# Mutating a minibinder against a DUF4286 family protein

The target is a DUF4286 family protein from Muribaculaceae, or possibly one domain of it: MIVNTTFYVEPALKSEFEGWARDCYVAAAVKSTGYVSSMVMRLLVEIEAGAGYAVQLRFADDDAARHWDNAVAPELLAAAAKRWGERMVHFTTFMEELV

The starting design is a minibinder of 86 residues: SPGMAEEIARFMAEIGELARSFKRRVAAGREDPNALVHEVVQTYFRVKREIDESPELSPEAKAGLKRKLSSEFQEVLNLIAARMNQ

The predicted pose of the binder on its target:
């Protein structure tokens, strides 16, 4: 089960956001029950004054993914939103690997 | 300032109308959600830049409008994501 969070940030935030994604967001996921792996990707689609990122967290099963999204991620995302305010927006989708 | 108050009212109306329009399009469920996300985000950053560049607005007014913009558009993105997760 993959929990994908897509972020769009101001271009001036790119380096700071990438550091947070690695050192705070993924670092927390590594400690979460059922963590398997992660991928942090920059989206290549151009958006005026916005840089897109996909942060994908692979979990062993649905329960581990739901635990992350319900119990762990909200505080991290709220802290990021407080830190960066209107400079960042995000949304989360769940994905099943087919191949 | 009457000029500033009018500018604030114009941005508030624009933000509200854009958010309502996007919410109706999400509810209709007839558009590719990835394409809709892209349009929402592009509109978000465009309006934010317009607020920042307004000569009529004080720094405090800009901050308030950007908070409103962020709140409304984050809600739109959350609705799109909820549809994608169904």

The site combines strands and loops. The target's strands offer the largely nonpolar side chains of Tyr8, Val89 and Phe91, along with backbone groups at His90, Thr92 and Phe94. Its loops supply Ile47, the small Ala49 and Gly50, and the acidic Glu10, Glu48 and Glu86. The binder meets this surface with its second and third helices.

All structures, and all verdicts on whether binding strengthens, weakens or holds, are computed rather than measured. Each variant adds one mutation to the best design so far, and the mutation is carried forward only if it improves on that design.

## Glutamine 42 to threonine

Gln42, in the binder's second helix, rests against target Ile47. Threonine is also polar, but shorter and branched. Compared with the best design so far, the variant shows essentially no change in predicted affinity.

Thr42 only grazes Ile47, which suggests that the original contact contributes little. Glutamine stays.

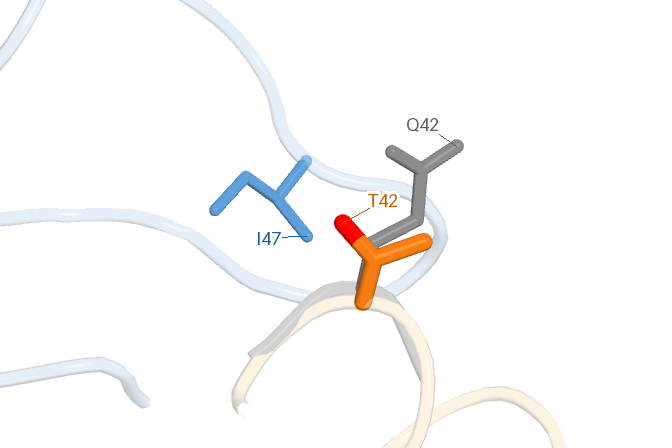
Glutamine 42 to threonine, with the old side chain in gray, the new one in orange and target Ile47 in blue. Only one of the repeated predictions is pictured each time, with dashes for its possible hydrogen bonds; the text counts only contacts that most of the models share.

## Alanine 81 to tyrosine

The binder's Ala81, in the third helix, sets its methyl group against target Phe91. Carrying tyrosine here, the binder is predicted to bind far worse than the best design so far.

Tyr81 touches target Phe91 and Thr92 and hydrogen bonds to Asp69, but binder Met84 shifts from target Thr93 to Phe91, and the second helix loses some packing. The large ring probably disturbs a close fit that alanine allows.

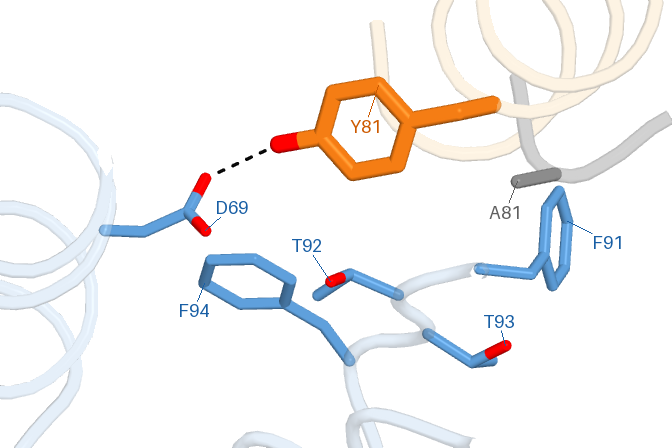
Alanine 81 to tyrosine, with target Asp69, Phe91, Thr92 and Thr93.

## Lysine 66 to arginine

Lys66, in the binder's third helix, lies against target Glu86 and forms a salt bridge with it. Arginine keeps the positive charge, and the prediction for this variant is about equal affinity.

Arg66 still touches Glu86 but makes no salt bridge, so that pairing may matter little. Lysine is retained.

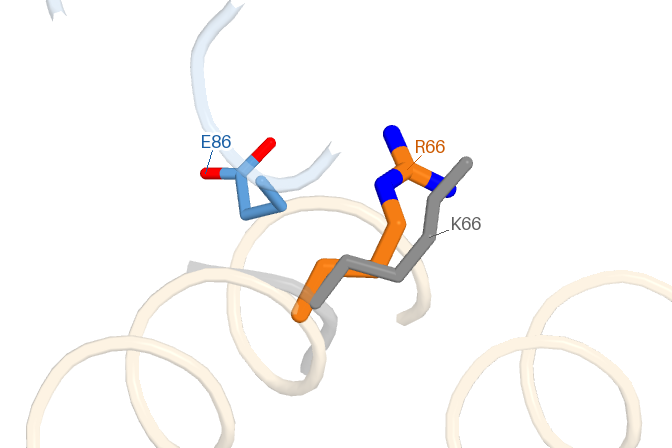
Lysine 66 to arginine, beside target Glu86.

## Glutamine 74 to tyrosine

From the third helix, binder Gln74 touches target His90 and hydrogen bonds to its backbone. In a word, the predicted effect of tyrosine here is neutral.

Tyr74 bonds to the backbone of target Met88 and His90 and adds contact with Val89. Meanwhile, target Glu86 loses its salt bridge to binder Lys66 and its contact with binder Ser70. Gains and losses may cancel, and glutamine stays.

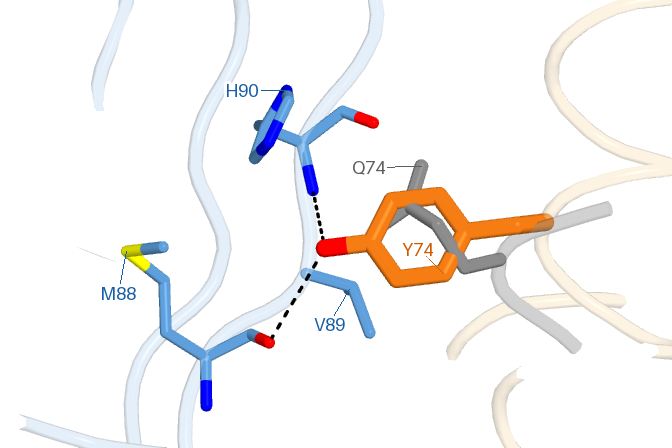
Glutamine 74 to tyrosine, with target Met88, Val89 and His90.

## Phenylalanine 45 to valine

Phe45, in the binder's second helix, nestles among target Tyr8, Val9, Glu10, Ala49 and Gly50. Relative to the best design so far, the binder carrying valine shows a large loss of predicted affinity.

Val45 reaches only target Glu48 and Ala49. Although hydrophobic, it seems too short to span the gap from loop to strand as the ring does.

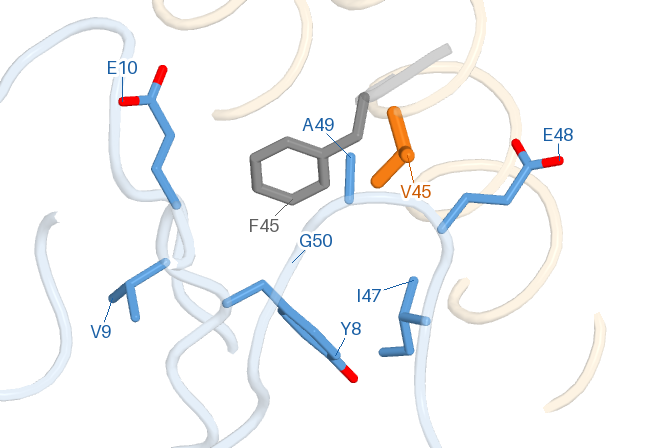
Phenylalanine 45 to valine, with target Tyr8 to Glu10 and Ile47 to Gly50.

## Phenylalanine 45 to leucine

Leucine puts a larger aliphatic side chain where the binder's ring lies between target Tyr8 and the Ala49 loop. With it, the binder is expected to bind much more weakly than the best design so far.

Leu45 contacts only target Ala49, and binder His38 and Val41 both lose target Ile47. Hydrophobicity alone apparently cannot replace a broad, flat ring.

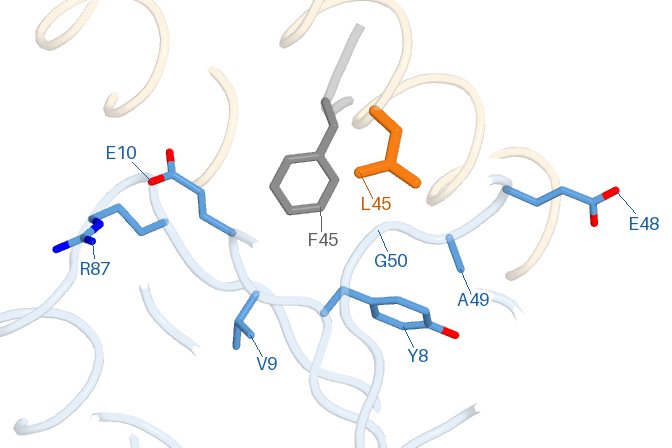
Phenylalanine 45 to leucine, with target Tyr8 to Glu10 and Glu48 to Gly50.

## Arginine 49 to isoleucine

Arg49, in the binder's second helix, forms a salt bridge with target Glu48. Isoleucine replaces the charge with a branched hydrocarbon. The variant yields a predicted gain in affinity and becomes the best design so far.

Ile49 gives up the salt bridge and settles against target Ala49. Exposed salt bridges often contribute little because water competes for both charges, so a nonpolar contact may be the better trade. The mutation is carried forward.

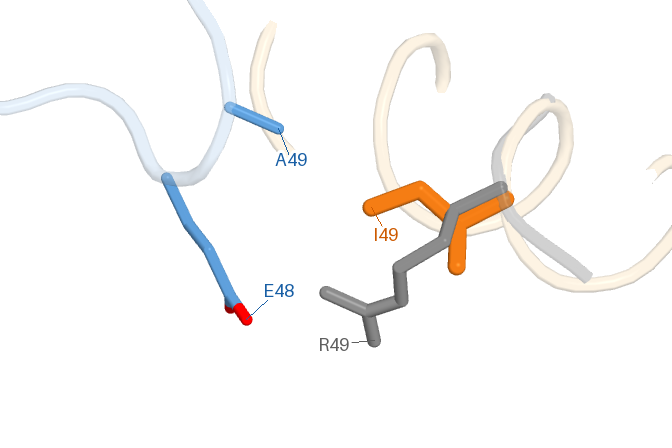
Arginine 49 to isoleucine, with target Glu48 and Ala49.

## Glutamine 74 to serine

In the design with Ile49, binder Gln74 still hydrogen bonds to the backbone of target His90. Serine offers a shorter polar side chain. The one-word verdict on predicted binding is worse.

Ser74 loses that bond and only brushes target Val89, while binder Asn85 loses its bond to the backbone of target Thr92. Serine probably lacks the reach needed here.

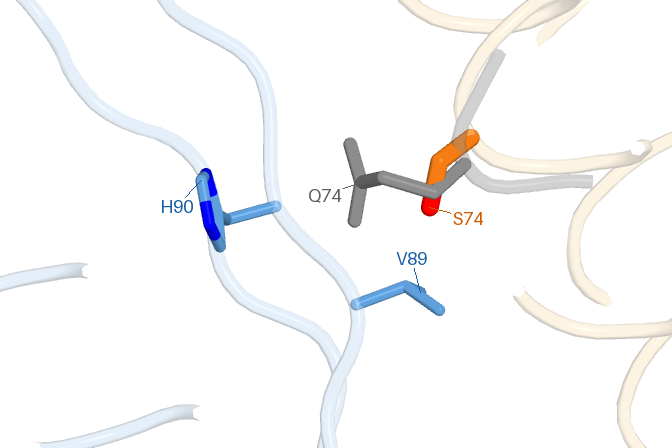
Glutamine 74 to serine, with target Val89 and His90.

## Lysine 48 to arginine

Lys48, in the binder's second helix, forms a salt bridge with target Glu10 and leans on Glu86. Against the best design so far, the arginine variant shows a steep drop in predicted affinity.

Arg48 keeps both interactions and adds a hydrogen bond to the Glu86 backbone. The contacts do not explain the loss, a reminder that conserving charge does not guarantee a harmless mutation.

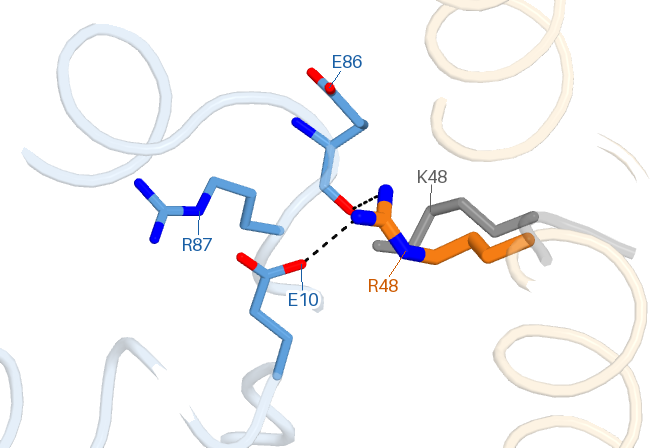
Lysine 48 to arginine, with target Glu10, Glu86 and Arg87.

## Phenylalanine 45 to methionine

Binder Phe45 now touches target Ile47 as well as Tyr8, Val9, Glu10, Ala49 and Gly50. Carrying the long, flexible methionine instead, the binder is predicted to bind far worse than the best design so far.

Met45 keeps only Tyr8 and Gly50, and binder Val41 and Gln42 lose target Ile47. A slender chain can cross this space but seems unable to fill it.

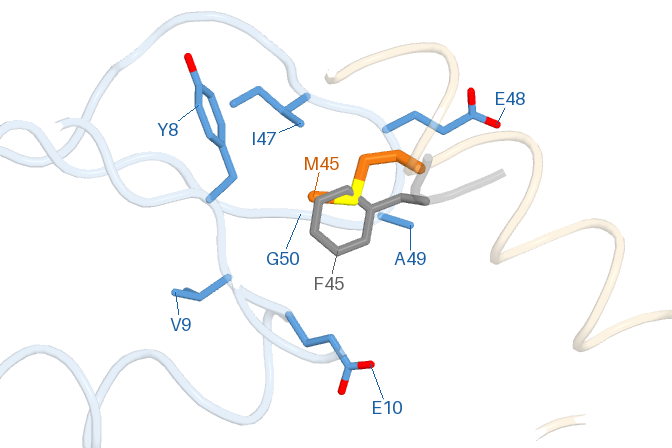
Phenylalanine 45 to methionine, with target Tyr8 to Glu10 and Ile47 to Gly50.

## Methionine 84 to histidine

Near the end of the third helix, binder Met84 lies against target Thr93. The mutation to histidine leads to a predicted loss of affinity.

His84 hardly reaches Thr93, and contacts gained elsewhere do not compensate. The stiffer, more polar ring probably follows this surface less well than methionine.

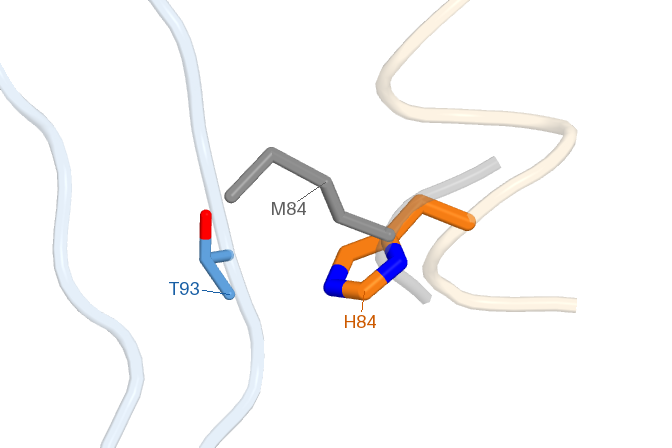
Methionine 84 to histidine, beside target Thr93.

## Phenylalanine 45 to serine

Serine puts a small hydroxyl-bearing side chain in place of the binder ring that spans the target's Tyr8 strand and Ala49 loop. Put briefly, predicted binding is far worse.

Ser45 touches target Glu48 and Ala49 and hydrogen bonds to their backbone, but loses the strand. These polar bonds appear to be a poor exchange for burying an aromatic ring.

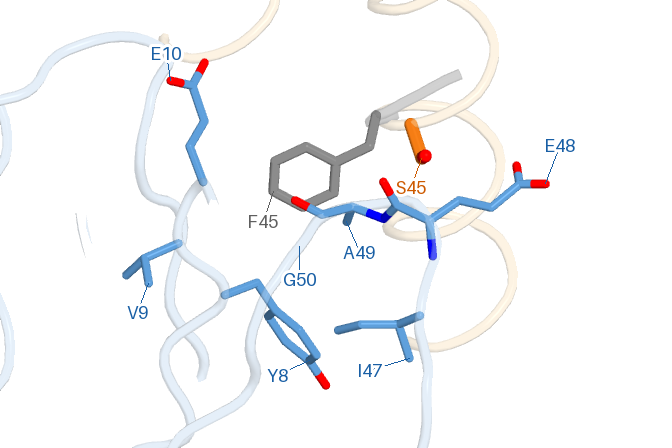
Phenylalanine 45 to serine, with target Tyr8 to Glu10 and Ile47 to Gly50.

## Histidine 38 to tyrosine

His38, in the binder's second helix, sits against target Ile47. Compared with the best design so far, the binder carrying tyrosine shows lower predicted affinity.

Tyr38 instead contacts target Val45 and hydrogen bonds to the backbone of Glu46. Binder Gln42 also parts from Ile47. The larger ring may shift the helix's hold on this loop to a less favorable arrangement.

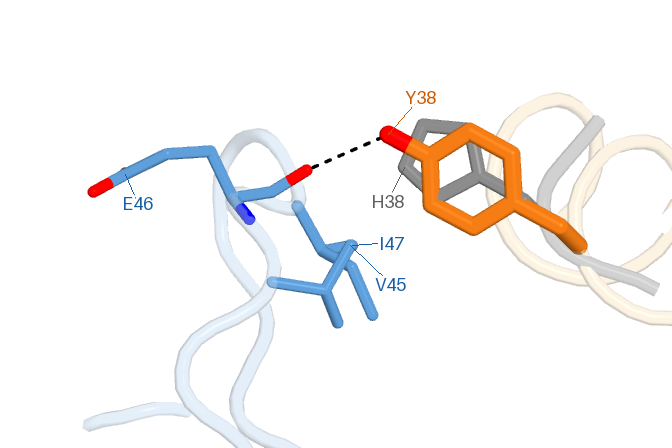
Histidine 38 to tyrosine, with target Val45, Glu46 and Ile47.

## Tyrosine 44 to asparagine

Tyr44, in the binder's second helix, covers target Val89 and hydrogen bonds to the backbone of Glu86. With asparagine here, the binder is expected to bind much worse than the best design so far.

Asn44 loses the bond and scarcely meets Val89, and the salt bridge from binder Lys66 to target Glu86 also goes. Tyrosine likely suits this spot because its ring both packs and carries a hydroxyl out to the backbone.

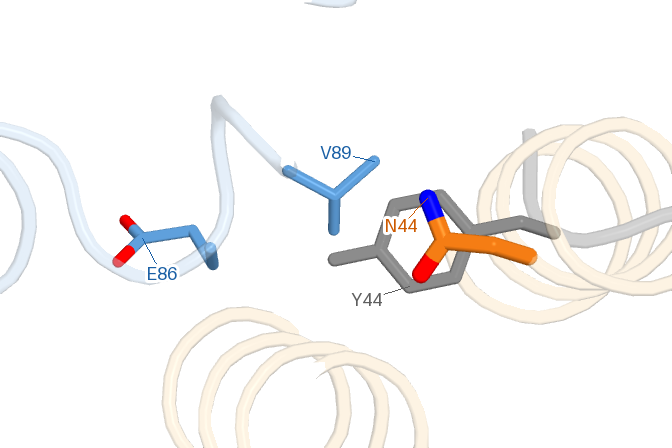
Tyrosine 44 to asparagine, with target Glu86 and Val89.

## Phenylalanine 45 to lysine

The binder's Phe45 touches target Tyr8 through Glu10 and the loop around Ala49. Lysine brings a positive charge near the acidic residues there. The predicted result is a large loss of affinity.

Lys45 contacts only target Glu48, without a salt bridge, and binder Ile49 loses target Ala49. Losing the ring's packing is again the likely cause.

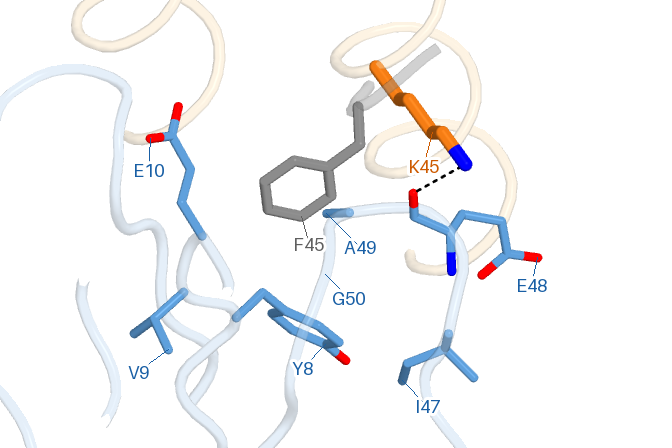
Phenylalanine 45 to lysine, with target Tyr8 to Glu10 and Ile47 to Gly50.

## Glutamine 74 to methionine

Methionine has about the length of binder Gln74 but lacks the amide that bonds to the backbone of target His90. Summed up in a word, predicted binding is worse.

Met74 lies against target Val89 and His90 with no hydrogen bond. This suggests that reach and packing are not enough without a polar tip.

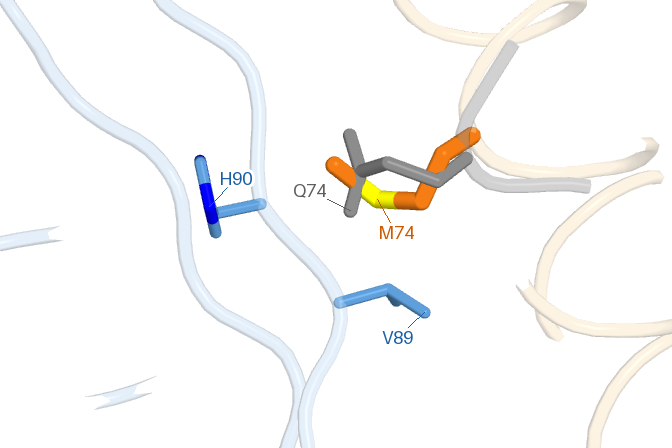
Glutamine 74 to methionine, with target Val89 and His90.

## Glutamine 74 to tyrosine, alongside Ile49

Tyrosine again replaces the glutamine that bonds to target His90, this time in a binder containing Ile49. Relative to the best design so far, the variant shows a loss of predicted affinity.

Tyr74 makes the same contacts as before, and binder Lys66 again loses its salt bridge. Now binder Ile49 also loses target Ala49, and binder Phe45 loses target Glu10. The bulky ring may undo some of the benefit of Ile49, which would explain why a once neutral mutation has a cost here.

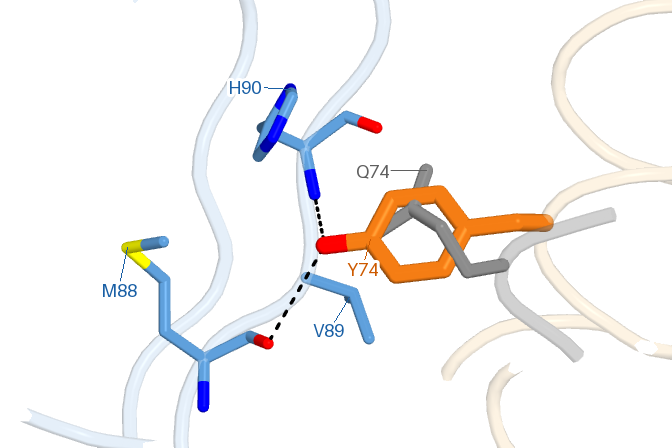
Glutamine 74 to tyrosine, near target Met88, Val89 and His90.

## Glutamine 74 to threonine

Binder Gln74 reaches the backbone of target His90 with its amide, whereas threonine holds its hydroxyl close to the helix. Carrying threonine, the binder is predicted to bind less well than the best design so far.

Thr74 makes no consistent contact with the target, and binder Asn85 loses its bond to target Thr92. As with serine, the side chain seems too short.

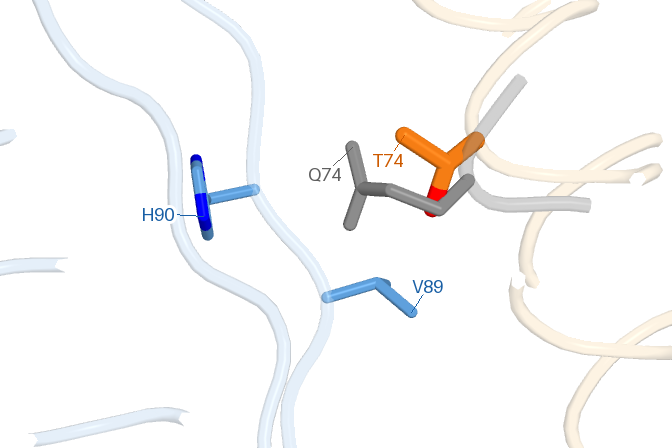
Glutamine 74 to threonine, with target Val89 and His90.

## Serine 70 to leucine

Ser70, in the binder's third helix, touches target Glu86. The mutation to the larger, nonpolar leucine gives a predicted gain in affinity and is kept.

Leu70 has the same partner, so the contacts alone do not explain the gain. Leucine may cover the nonpolar stem of the glutamate more fully, while binder Lys66 still pairs with its charge.

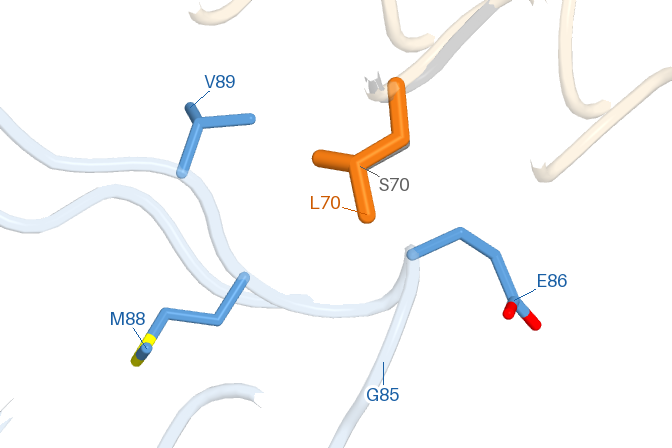
Serine 70 to leucine, with target Gly85, Glu86, Met88 and Val89.

## The final design

The best design overall combines arginine 49 to isoleucine with serine 70 to leucine. It is predicted to bind better than the starting design, and its interface is modelled with confidence.

Its sequence is: SPGMAEEIARFMAEIGELARSFKRRVAAGREDPNALVHEVVQTYFRVKIEIDESPELSPEAKAGLKRKLLSEFQEVLNLIAARMNQ

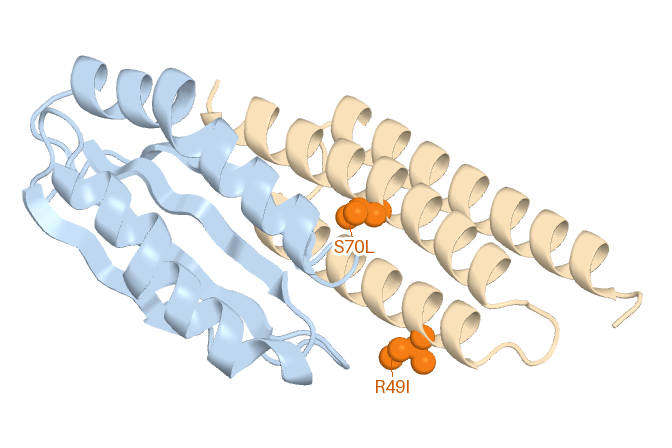
The final complex, with the target in pale blue, the binder in pale orange and the mutated Ile49 and Leu70 side chains as orange spheres.

## What this target wants from a binder

The predictions favor two aromatic anchors on the binder's second helix. Phe45 fills the space between the target's Tyr8 strand and Ala49 loop, where every replacement tried fares far worse. Tyr44 combines packing on target Val89 with a backbone hydrogen bond. Nearby, lysine is strongly preferred to arginine at binder position 48, and histidine is preferred to tyrosine at 38.

On the third helix, they favor a long polar side chain at 74 that reaches the backbone of target His90, a small residue at 81 against target Phe91, and methionine over histidine at 84. Branched hydrophobic residues are favored at binder positions 49 and 70, even beside acidic loops. The reason at 49 remains tentative, because the contact with target Ala49 is absent from the final model.

The changes to avoid are removing either aromatic anchor, crowding position 81, and making position 74 short or nonpolar. Extra hydrogen bonds are a poor guide on their own, since several variants gain them and still lose predicted affinity.